# Matching a Two-Helix Minibinder to the EIIA Component of an Ascorbate Transporter

## The target and its site

The target is the EIIA component of the ascorbate-specific phosphotransferase system from Eubacteriales, a protein that helps pass phosphoryl groups to a sugar-uptake system. Every structure and outcome described here is a computer prediction; none was measured in an assay.

Target sequence: MEGFELTTQLVRFEKSAKDWEDAIRIATKDLLAGGYIKESYVDGIIDCVKEFGPYIVIAPDIALPHARPEKGAIKPGYSVTRFEEPVAFEADGSANARLFISLSCVESDTHILVLQEIVGILSDEEKKNMLFETDDAAEIVKAFHPQN

The site combines two helical stretches, one around C48, E51 and F52 and the other running from I112 to S123, with loops that include Y55, I58, P60, H66 and R68. Much of it is greasy, but charges are scattered around it: E51 and E90 are negative, R68 and K128 positive.

The starting binder is a 65-residue minibinder whose two helices both face this site.

Starting sequence: MKEKVLKRIERALDFFEEQSYIHLLYLEEAIKNGSSEKTVREIYEAFRSFIYDFEDFMDRVEKEL

Co-folded model of the target and the binder:
């Protein structure tokens, strides 16, 4: 948690993606541009989905792109990307996501705390519904802003 | 061959530990925060889907034992 700041530069709204690989590249674009991760980290996420299946889909419409730090995590951070159209990870429609919360963690201790905060926000029905409905990046930042 | 299988098992261990934690943490938090029965079920089913995919991966590892 400490050393994290979600800013509007890390919040992105998109209409659609070509496929799930494209969606992951779009969803990690701001972390890459901000120096949080290397391209190898993005490749690492995609490779893991190809190998293990769409493990990053943690609930209907919600994905949490992440990989091991050695794939290229530089500094801790996360970003939020929402697609208007669902992104399909399986041809049979069994794994779709619109909200992508991409995560970079370099330390295992902070990884746990950030995960706890993210899932805490997602388990708050009002905050979750707002994340899917708002067009205001500042509202998303307020929901994800670390609370002591 | 032996090295390849051992590396895949090591990857499987690290992967399963992290992903089961994430999925079950989300399920636990949703229950604690009073999420709807539908939402709790959906989170649970995402975890079950992960378990199914992990079993499929281990089936592929089995072919190399």
């Amino acid at each position: 948690m400490e050393g994290f700041e979600l800013t509007t530069q890390l919040v992105r709204f998109e209409k659609s993606a070509k496929d799930w690989e494209d969606a992951i590249r779009i969803a990690t674009k701001d972390l890459l541009a901000g120096g949080y991760i290397k391209e190898s980290y993005v490749d690492g996420i995609i490779d893991c989905v190809k190998e293990f299946g769409p493990y990053i889909v943690i609930a209907p419409d919600i994905a949490l792109p992440h990989a091991r730090p050695e794939k290229g995590a530089i500094k801790p951070g996360y970003s939020v990307t929402r697609f208007e159209e669902p992104v399909a990870f399986e041809a049979d429609g069994s794994a779709n996501a619109r909200l992508f919360i991409s995560l970079s963690c370099v330390e295992s201790d902070t990884h746990i705390l950030v995960l706890q905060e993210i899932v805490g926000i997602l388990s708050d029905e009002e905050k979750k519904n707002m994340l899917f409905e708002t067009d205001d990046a500042a509202e998303i930042v307020k929901a994800f802003h670390p609370q002591n | 061959m032996k090295e390849k299988v051992l590396k895949r098992i090591e990857r499987a261990l690290d992967f399963f530990e992290e992903q089961s934690y994430i999925h079950l943490l989300y399920l636990e938090e949703a229950i604690k925060n009073g999420s709807s029965e539908k939402t709790v079920r959906e989170i649970y089913e995402a975890f079950r889907s992960f378990i199914y995919d992990f079993e499929d991966f281990m089936d592929r590892v089995e072919k190399e034992l």

In each round, edits were made to the parent sequence, meaning the best design so far. They were carried forward only if the new design was predicted to be better.

## Round 1: I to P at position 22, E to D at position 42

Binder residue I22, in helix 1, lay against the target's H66 and L115. E42, in helix 2, touched P60. The edited design was predicted to bind worse, so the parent sequence stayed. P22 kept L115 but lost H66, while D42 still met P60. Proline fits poorly inside a helix, which is a likely reason for the loss.

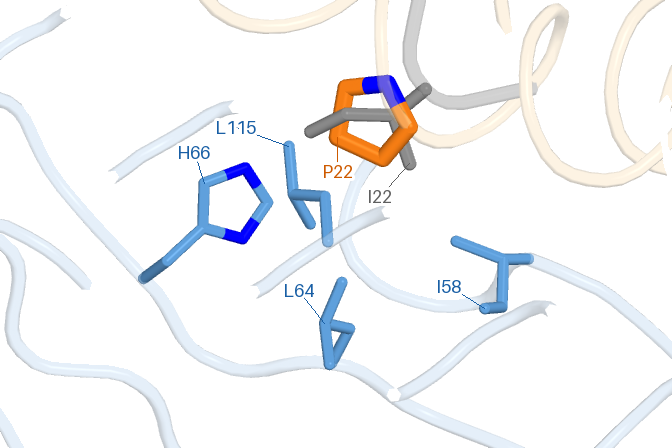
Close-up of I to P at position 22, with the old side chain gray, the new one orange, and target residues I58, L64, H66 and L115 blue. Throughout, dashed lines are the polar contacts of just the one model drawn; the text follows the consensus of the predictions, so the two can differ.

## Round 2: F to N at position 15, E to Y at position 42

The binder's F15 rested against the target's F52 and Y55, and E42 again touched P60. Together the edits were predicted to destabilize the complex, and neither was kept. N15 reached only F52; Y42 held on to P60. Swapping an aromatic ring for a small polar group probably weakened the contact with two aromatic target residues.

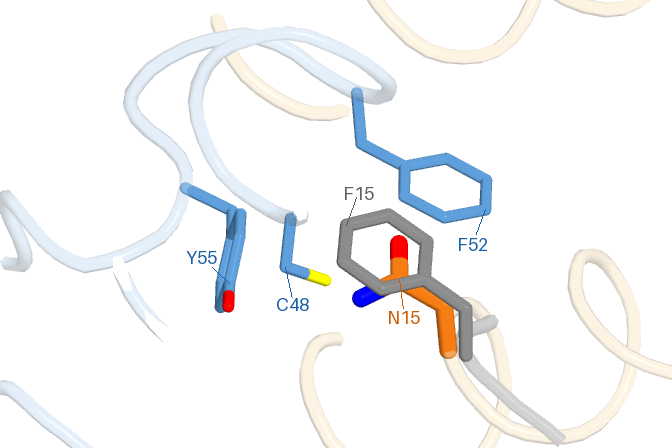
Close-up of F to N at position 15, beside target residues C48, F52 and Y55.

## Round 3: I to R at position 22, A to K at position 46

This round put a long, positively charged side chain at each of two positions. I22 met the target's H66 and L115, and A46, in helix 2, met I58. The design was predicted to bind far worse, and the parent sequence was retained. Neither new side chain could be placed reliably, so its contacts are unknown. A charge at position 22, where a greasy residue had sat against L115, is a plausible cause, but the pair was not separated.

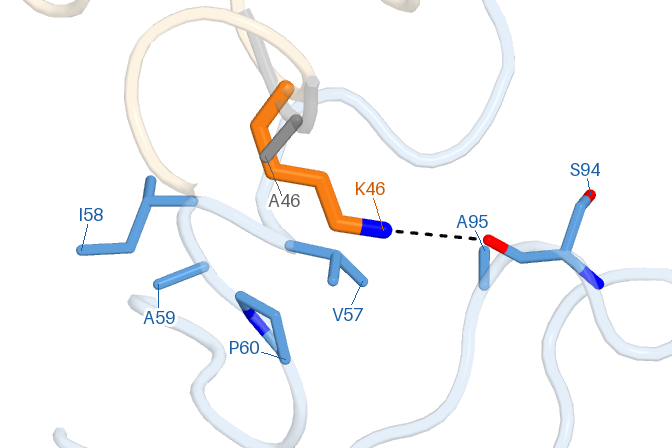
Close-up of A to K at position 46, near target residues V57, I58, A59, P60, S94 and A95.

## Round 4: R to L at position 11, L to Y at position 25, R to Y at position 60

R11 formed a salt bridge with the target's E51, though it also sat near the like charge of K71. L25 nestled against L115, Q116 and V119, and R60 hydrogen-bonded to the backbone of E51. The triple edit was predicted to bind worse and was dropped. L11 made only slight contact with F52, Y25 lost L115, and Y60 had no lasting contact. The lost salt bridge may have contributed, but three simultaneous changes hide the share of each.

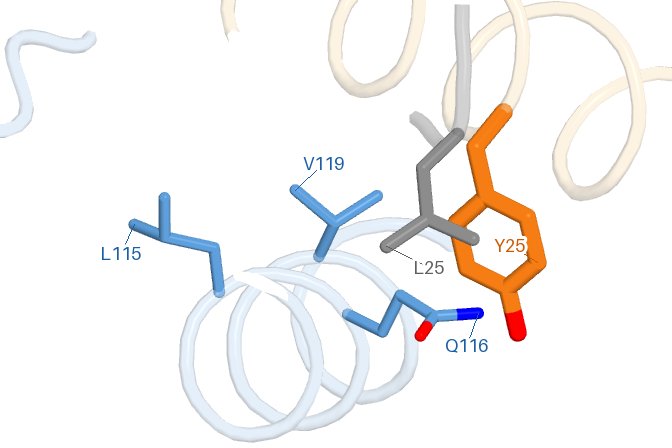
Close-up of L to Y at position 25, with target residues L115, Q116 and V119.

## Round 5: F to Y at position 15, L to N at position 25

Here F15 still faced the target's F52 and Y55, and L25 its L115, Q116 and V119. The pair was predicted to destabilize the complex, leaving the parent sequence in place. Y15 kept both aromatic neighbors, whereas N25 only grazed Q116 and V119. The likelier weak point is therefore N25, a polar side chain in a largely greasy spot.

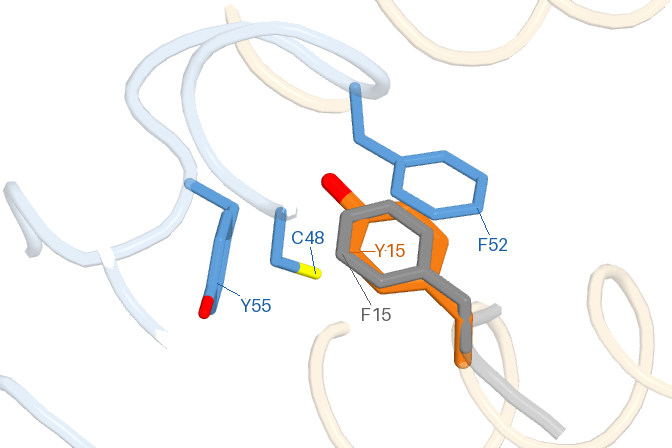
Close-up of F to Y at position 15, with target residues C48, F52 and Y55.

## Round 6: N to K at position 33, R to E at position 60

N33, near the end of helix 1, touched and hydrogen-bonded to the target's S123, while R60 hydrogen-bonded to the backbone of E51. The outcome was predicted to be about the same, and the edits were not adopted. K33 now hydrogen-bonded to the backbone of G120 and still touched S123; E60 had no lasting contact. A gain at 33 may have offset a loss at 60, but this pairing cannot show it.

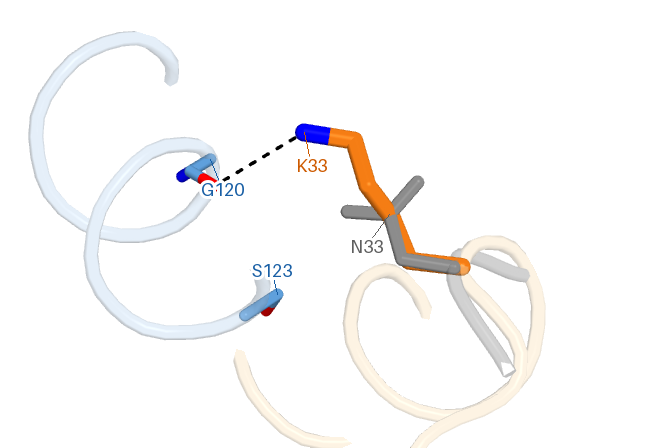
Close-up of N to K at position 33, beside target residues G120 and S123.

## Round 7: Y to V at position 21, E to M at position 42

The binder's Y21 lay against the target's L115, and E42 against P60. The new design was predicted to bind worse, so the parent sequence was unchanged. V21 made only marginal contact with I112, while M42 kept P60. Valine is much smaller than tyrosine, and the lost contact area may explain the result.

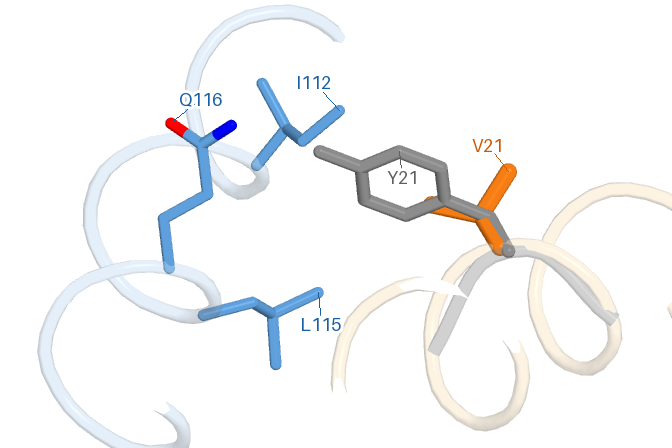
Close-up of Y to V at position 21, with target residues I112, L115 and Q116.

## Round 8: N to K at position 33, T to D at position 39, E to D at position 42

In the parent sequence, N33 bonded to the target's S123, T39 hydrogen-bonded to E125, and E42 touched P60. The three edits together were predicted to bind better, and all became part of the new parent sequence. K33 hydrogen-bonded to the backbone of G120, D39 formed a salt bridge with K128, and D42 stayed on P60. The new pairing of opposite charges at 39 is a reasonable explanation, though no variant isolated it.

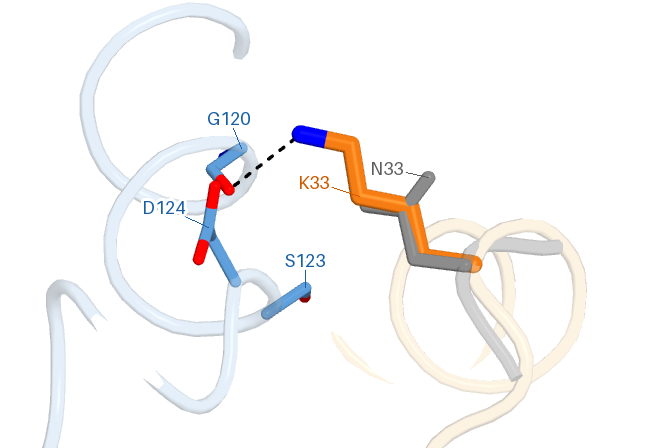
Close-up of N to K at position 33, with target residues G120, S123 and D124.

## Round 9: H to V at position 23, K to N at position 33

H23 touched the target's I58 and hydrogen-bonded to the backbone of Y55. K33 hydrogen-bonded to the backbone of G120, and the second edit restored the starting residue there. The design was predicted to bind worse and was set aside. V23 kept I58 but not the hydrogen bond, and N33 returned to S123. Both edits gave up a polar contact, so either or both could be responsible.

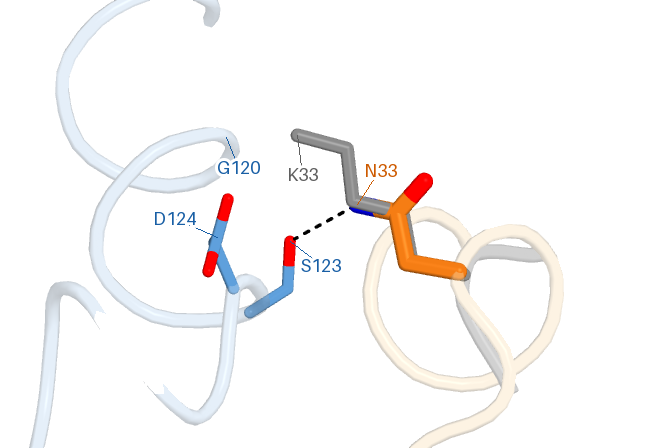
Close-up of K to N at position 33, near target residues G120, S123 and D124.

## Round 10: M to S at position 1, F to H at position 15

M1 had no lasting contact with the target, while F15 sat against F52 and Y55. This pair was predicted to stabilize the complex, and both edits were carried forward. S1 remained free of the target, and H15 kept both aromatic neighbors. Histidine preserves a ring while adding polarity, which may suit this spot, but the contacts do not fully explain the gain.

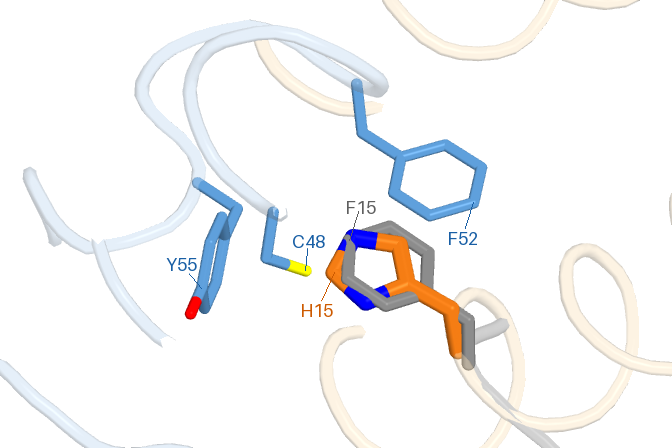
Close-up of F to H at position 15, with target residues C48, F52 and Y55.

## Round 11: E to D at position 18, H to F at position 23

By now E18 formed a salt bridge with the target's R68, and H23 touched I58 without its earlier hydrogen bond to Y55. The edits were predicted to bind better, and both entered the parent sequence. D18 kept the salt bridge and F23 kept I58. Phenylalanine is greasier than histidine, a likely advantage against isoleucine, although the two edits were not tested apart.

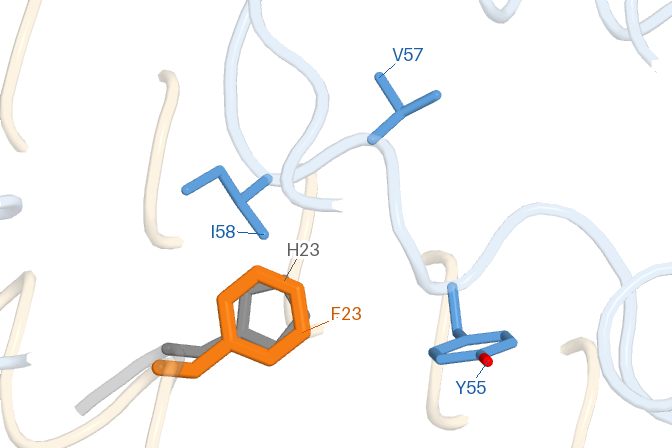
Close-up of H to F at position 23, with target residues Y55, V57 and I58.

## Round 12: D to S at position 53, R to Q at position 60

D53, in helix 2, sat near the target's E90, a like charge, and R60 hydrogen-bonded to the backbone of E51. The result was predicted to be worse, and the parent sequence stood. S53 made only slight contact with F52, and Q60 had no lasting contact. Removing the like charge brought no visible benefit; the lost hydrogen bond at 60 may have mattered more.

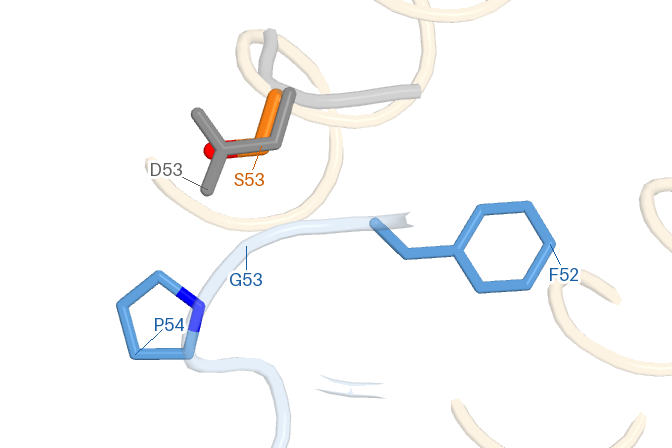
Close-up of D to S at position 53, near target residues F52, G53 and P54.

## Round 13: E to T at position 29, Y to K at position 52

E29 touched the target's V119 and G120, whereas Y52 had no lasting contact. Predicted binding was essentially unchanged, so neither edit was kept. T29 still met V119 but not G120, and K52 stayed clear of the target. The shorter threonine apparently gave up little that counted.

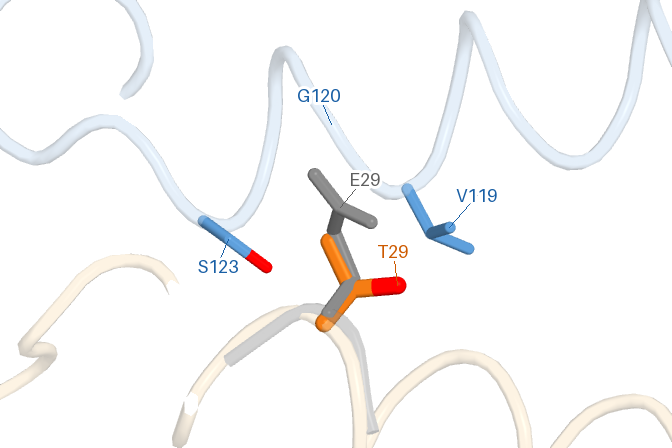
Close-up of E to T at position 29, with target residues V119, G120 and S123.

## Round 14: E to I at position 28, E to T at position 29

E28 had no lasting contact with the target; its neighbor E29 again met V119 and G120. No meaningful difference was predicted, and the parent sequence remained. I28 also made no contact, and T29 kept only V119. Nearby salt bridges to E51 and R68 shifted between binder residues, with no clear net effect.

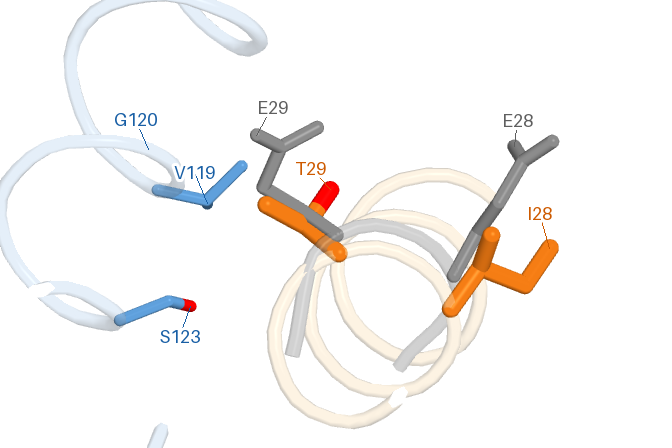
Close-up of E to T at position 29 and E to I at position 28, with target residues V119, G120 and S123.

## Round 15: I to L at position 22, A to K at position 46

I22 now touched the target's L64, H66 and L115, and A46 touched I58. The design was predicted to bind about as well as its parent, which was kept. L22 held only L115, while K46 reached V57, I58 and A59 and hydrogen-bonded to the backbone of S94. Leucine is as greasy as isoleucine, which probably helped position 22 tolerate the swap.

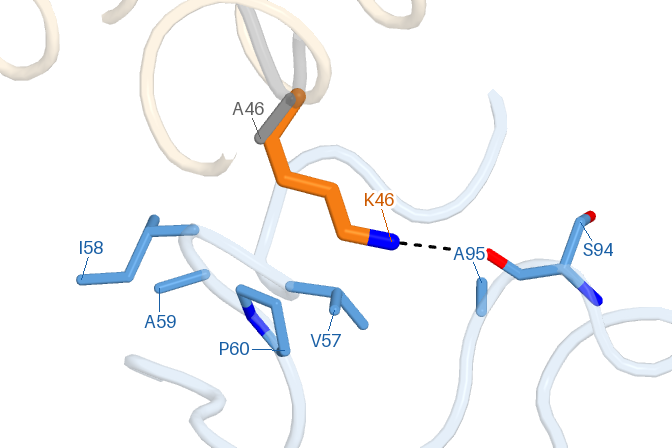
Close-up of A to K at position 46, with target residues V57, I58, A59, P60, S94 and A95.

## Round 16: D to N at position 53, F to S at position 57

D53 was still near the target's E90, and F57 lay against E51 and F52. The prediction barely moved, and the edits were not adopted. N53 brushed F52, G53 and P54, while S57 kept only F52. Easing the like charge may have offset the loss of a large ring, but the contacts do not settle it.

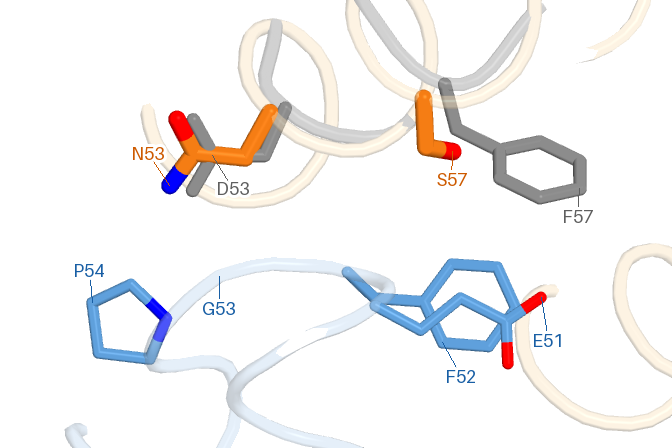
Close-up of F to S at position 57 and D to N at position 53, with target residues E51, F52, G53 and P54.

## Round 17: Y to F at position 26, K to L at position 33

Y26 met the target's I58, A59, V119 and L122, and K33 hydrogen-bonded to the backbone of G120. Together the edits were predicted to destabilize the complex, so the parent sequence was retained. F26 exchanged A59 and L122 for L64 and L115; L33 touched V119. Leucine cannot replace lysine's hydrogen bond, a probable cost, though the change at 26 may also have hurt.

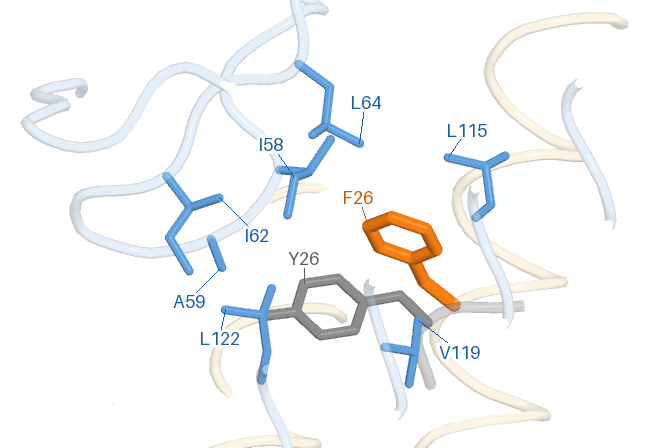
Close-up of Y to F at position 26, with target residues I58, A59, I62, L64, L115, V119 and L122.

## Round 18: E to Q at position 29, D to E at position 42

E29 lay against the target's V119 and G120, and D42 against P60. Predicted binding was again about the same, and the parent sequence was left alone. Q29 and E42 kept every one of those contacts. Both swaps are close in size or chemistry, which fits the flat result.

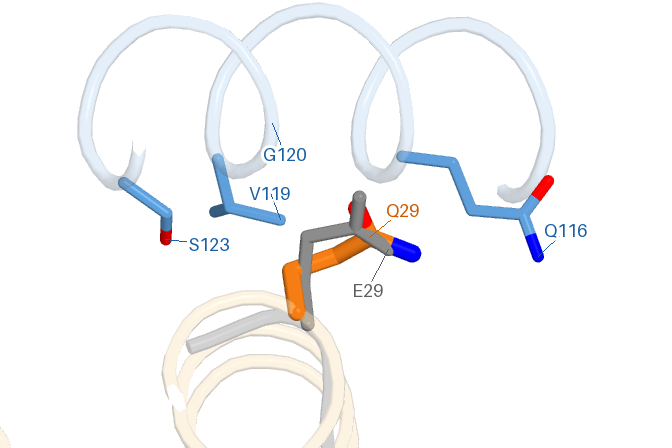
Close-up of E to Q at position 29, with target residues Q116, V119, G120 and S123.

## The best design

The best design was the one from round 11, predicted to bind far better than the starting sequence. It differs by S1, H15, D18, F23, K33, D39 and D42.

Final sequence: SKEKVLKRIERALDHFEDQSYIFLLYLEEAIKKGSSEKDVRDIYEAFRSFIYDFEDFMDRVEKEL

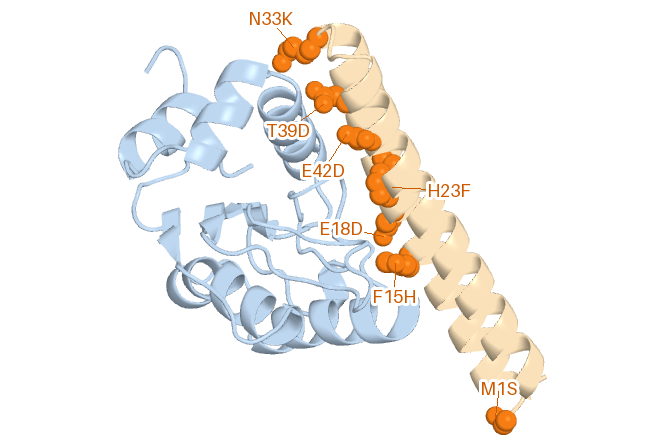
The whole final complex, with the target pale blue, the binder pale orange, and the side chains that differ from the start shown as orange spheres.

## What this target wants from a binder

The predictions favor a greasy face on helix 1. Position 22 wants an aliphatic side chain: leucine was tolerated, while designs with proline or arginine fared worse. Leucine is the safest choice at 25, since both designs that replaced it lost ground. Position 15 appears to want an aromatic ring facing F52 and Y55, with histidine in the best design, and 23 suits phenylalanine against I58. Tyrosine at 21 and 26 is best left alone, though each was tested only once and in a pair.

Around that face, charge should be matched to the target: an acid at 18 for R68, an acid at 39 for K128, and arginine near E51. Lysine at 33 is favored for its reach to the backbone of G120, but its benefit was never isolated.

Positions 29 and 42 look forgiving, and 46 accepted lysine alongside leucine at 22. Evidence at 53, 57 and 60 is mixed. What to avoid is clearer: proline within helix 1, charge at 22, and polar replacements at 25.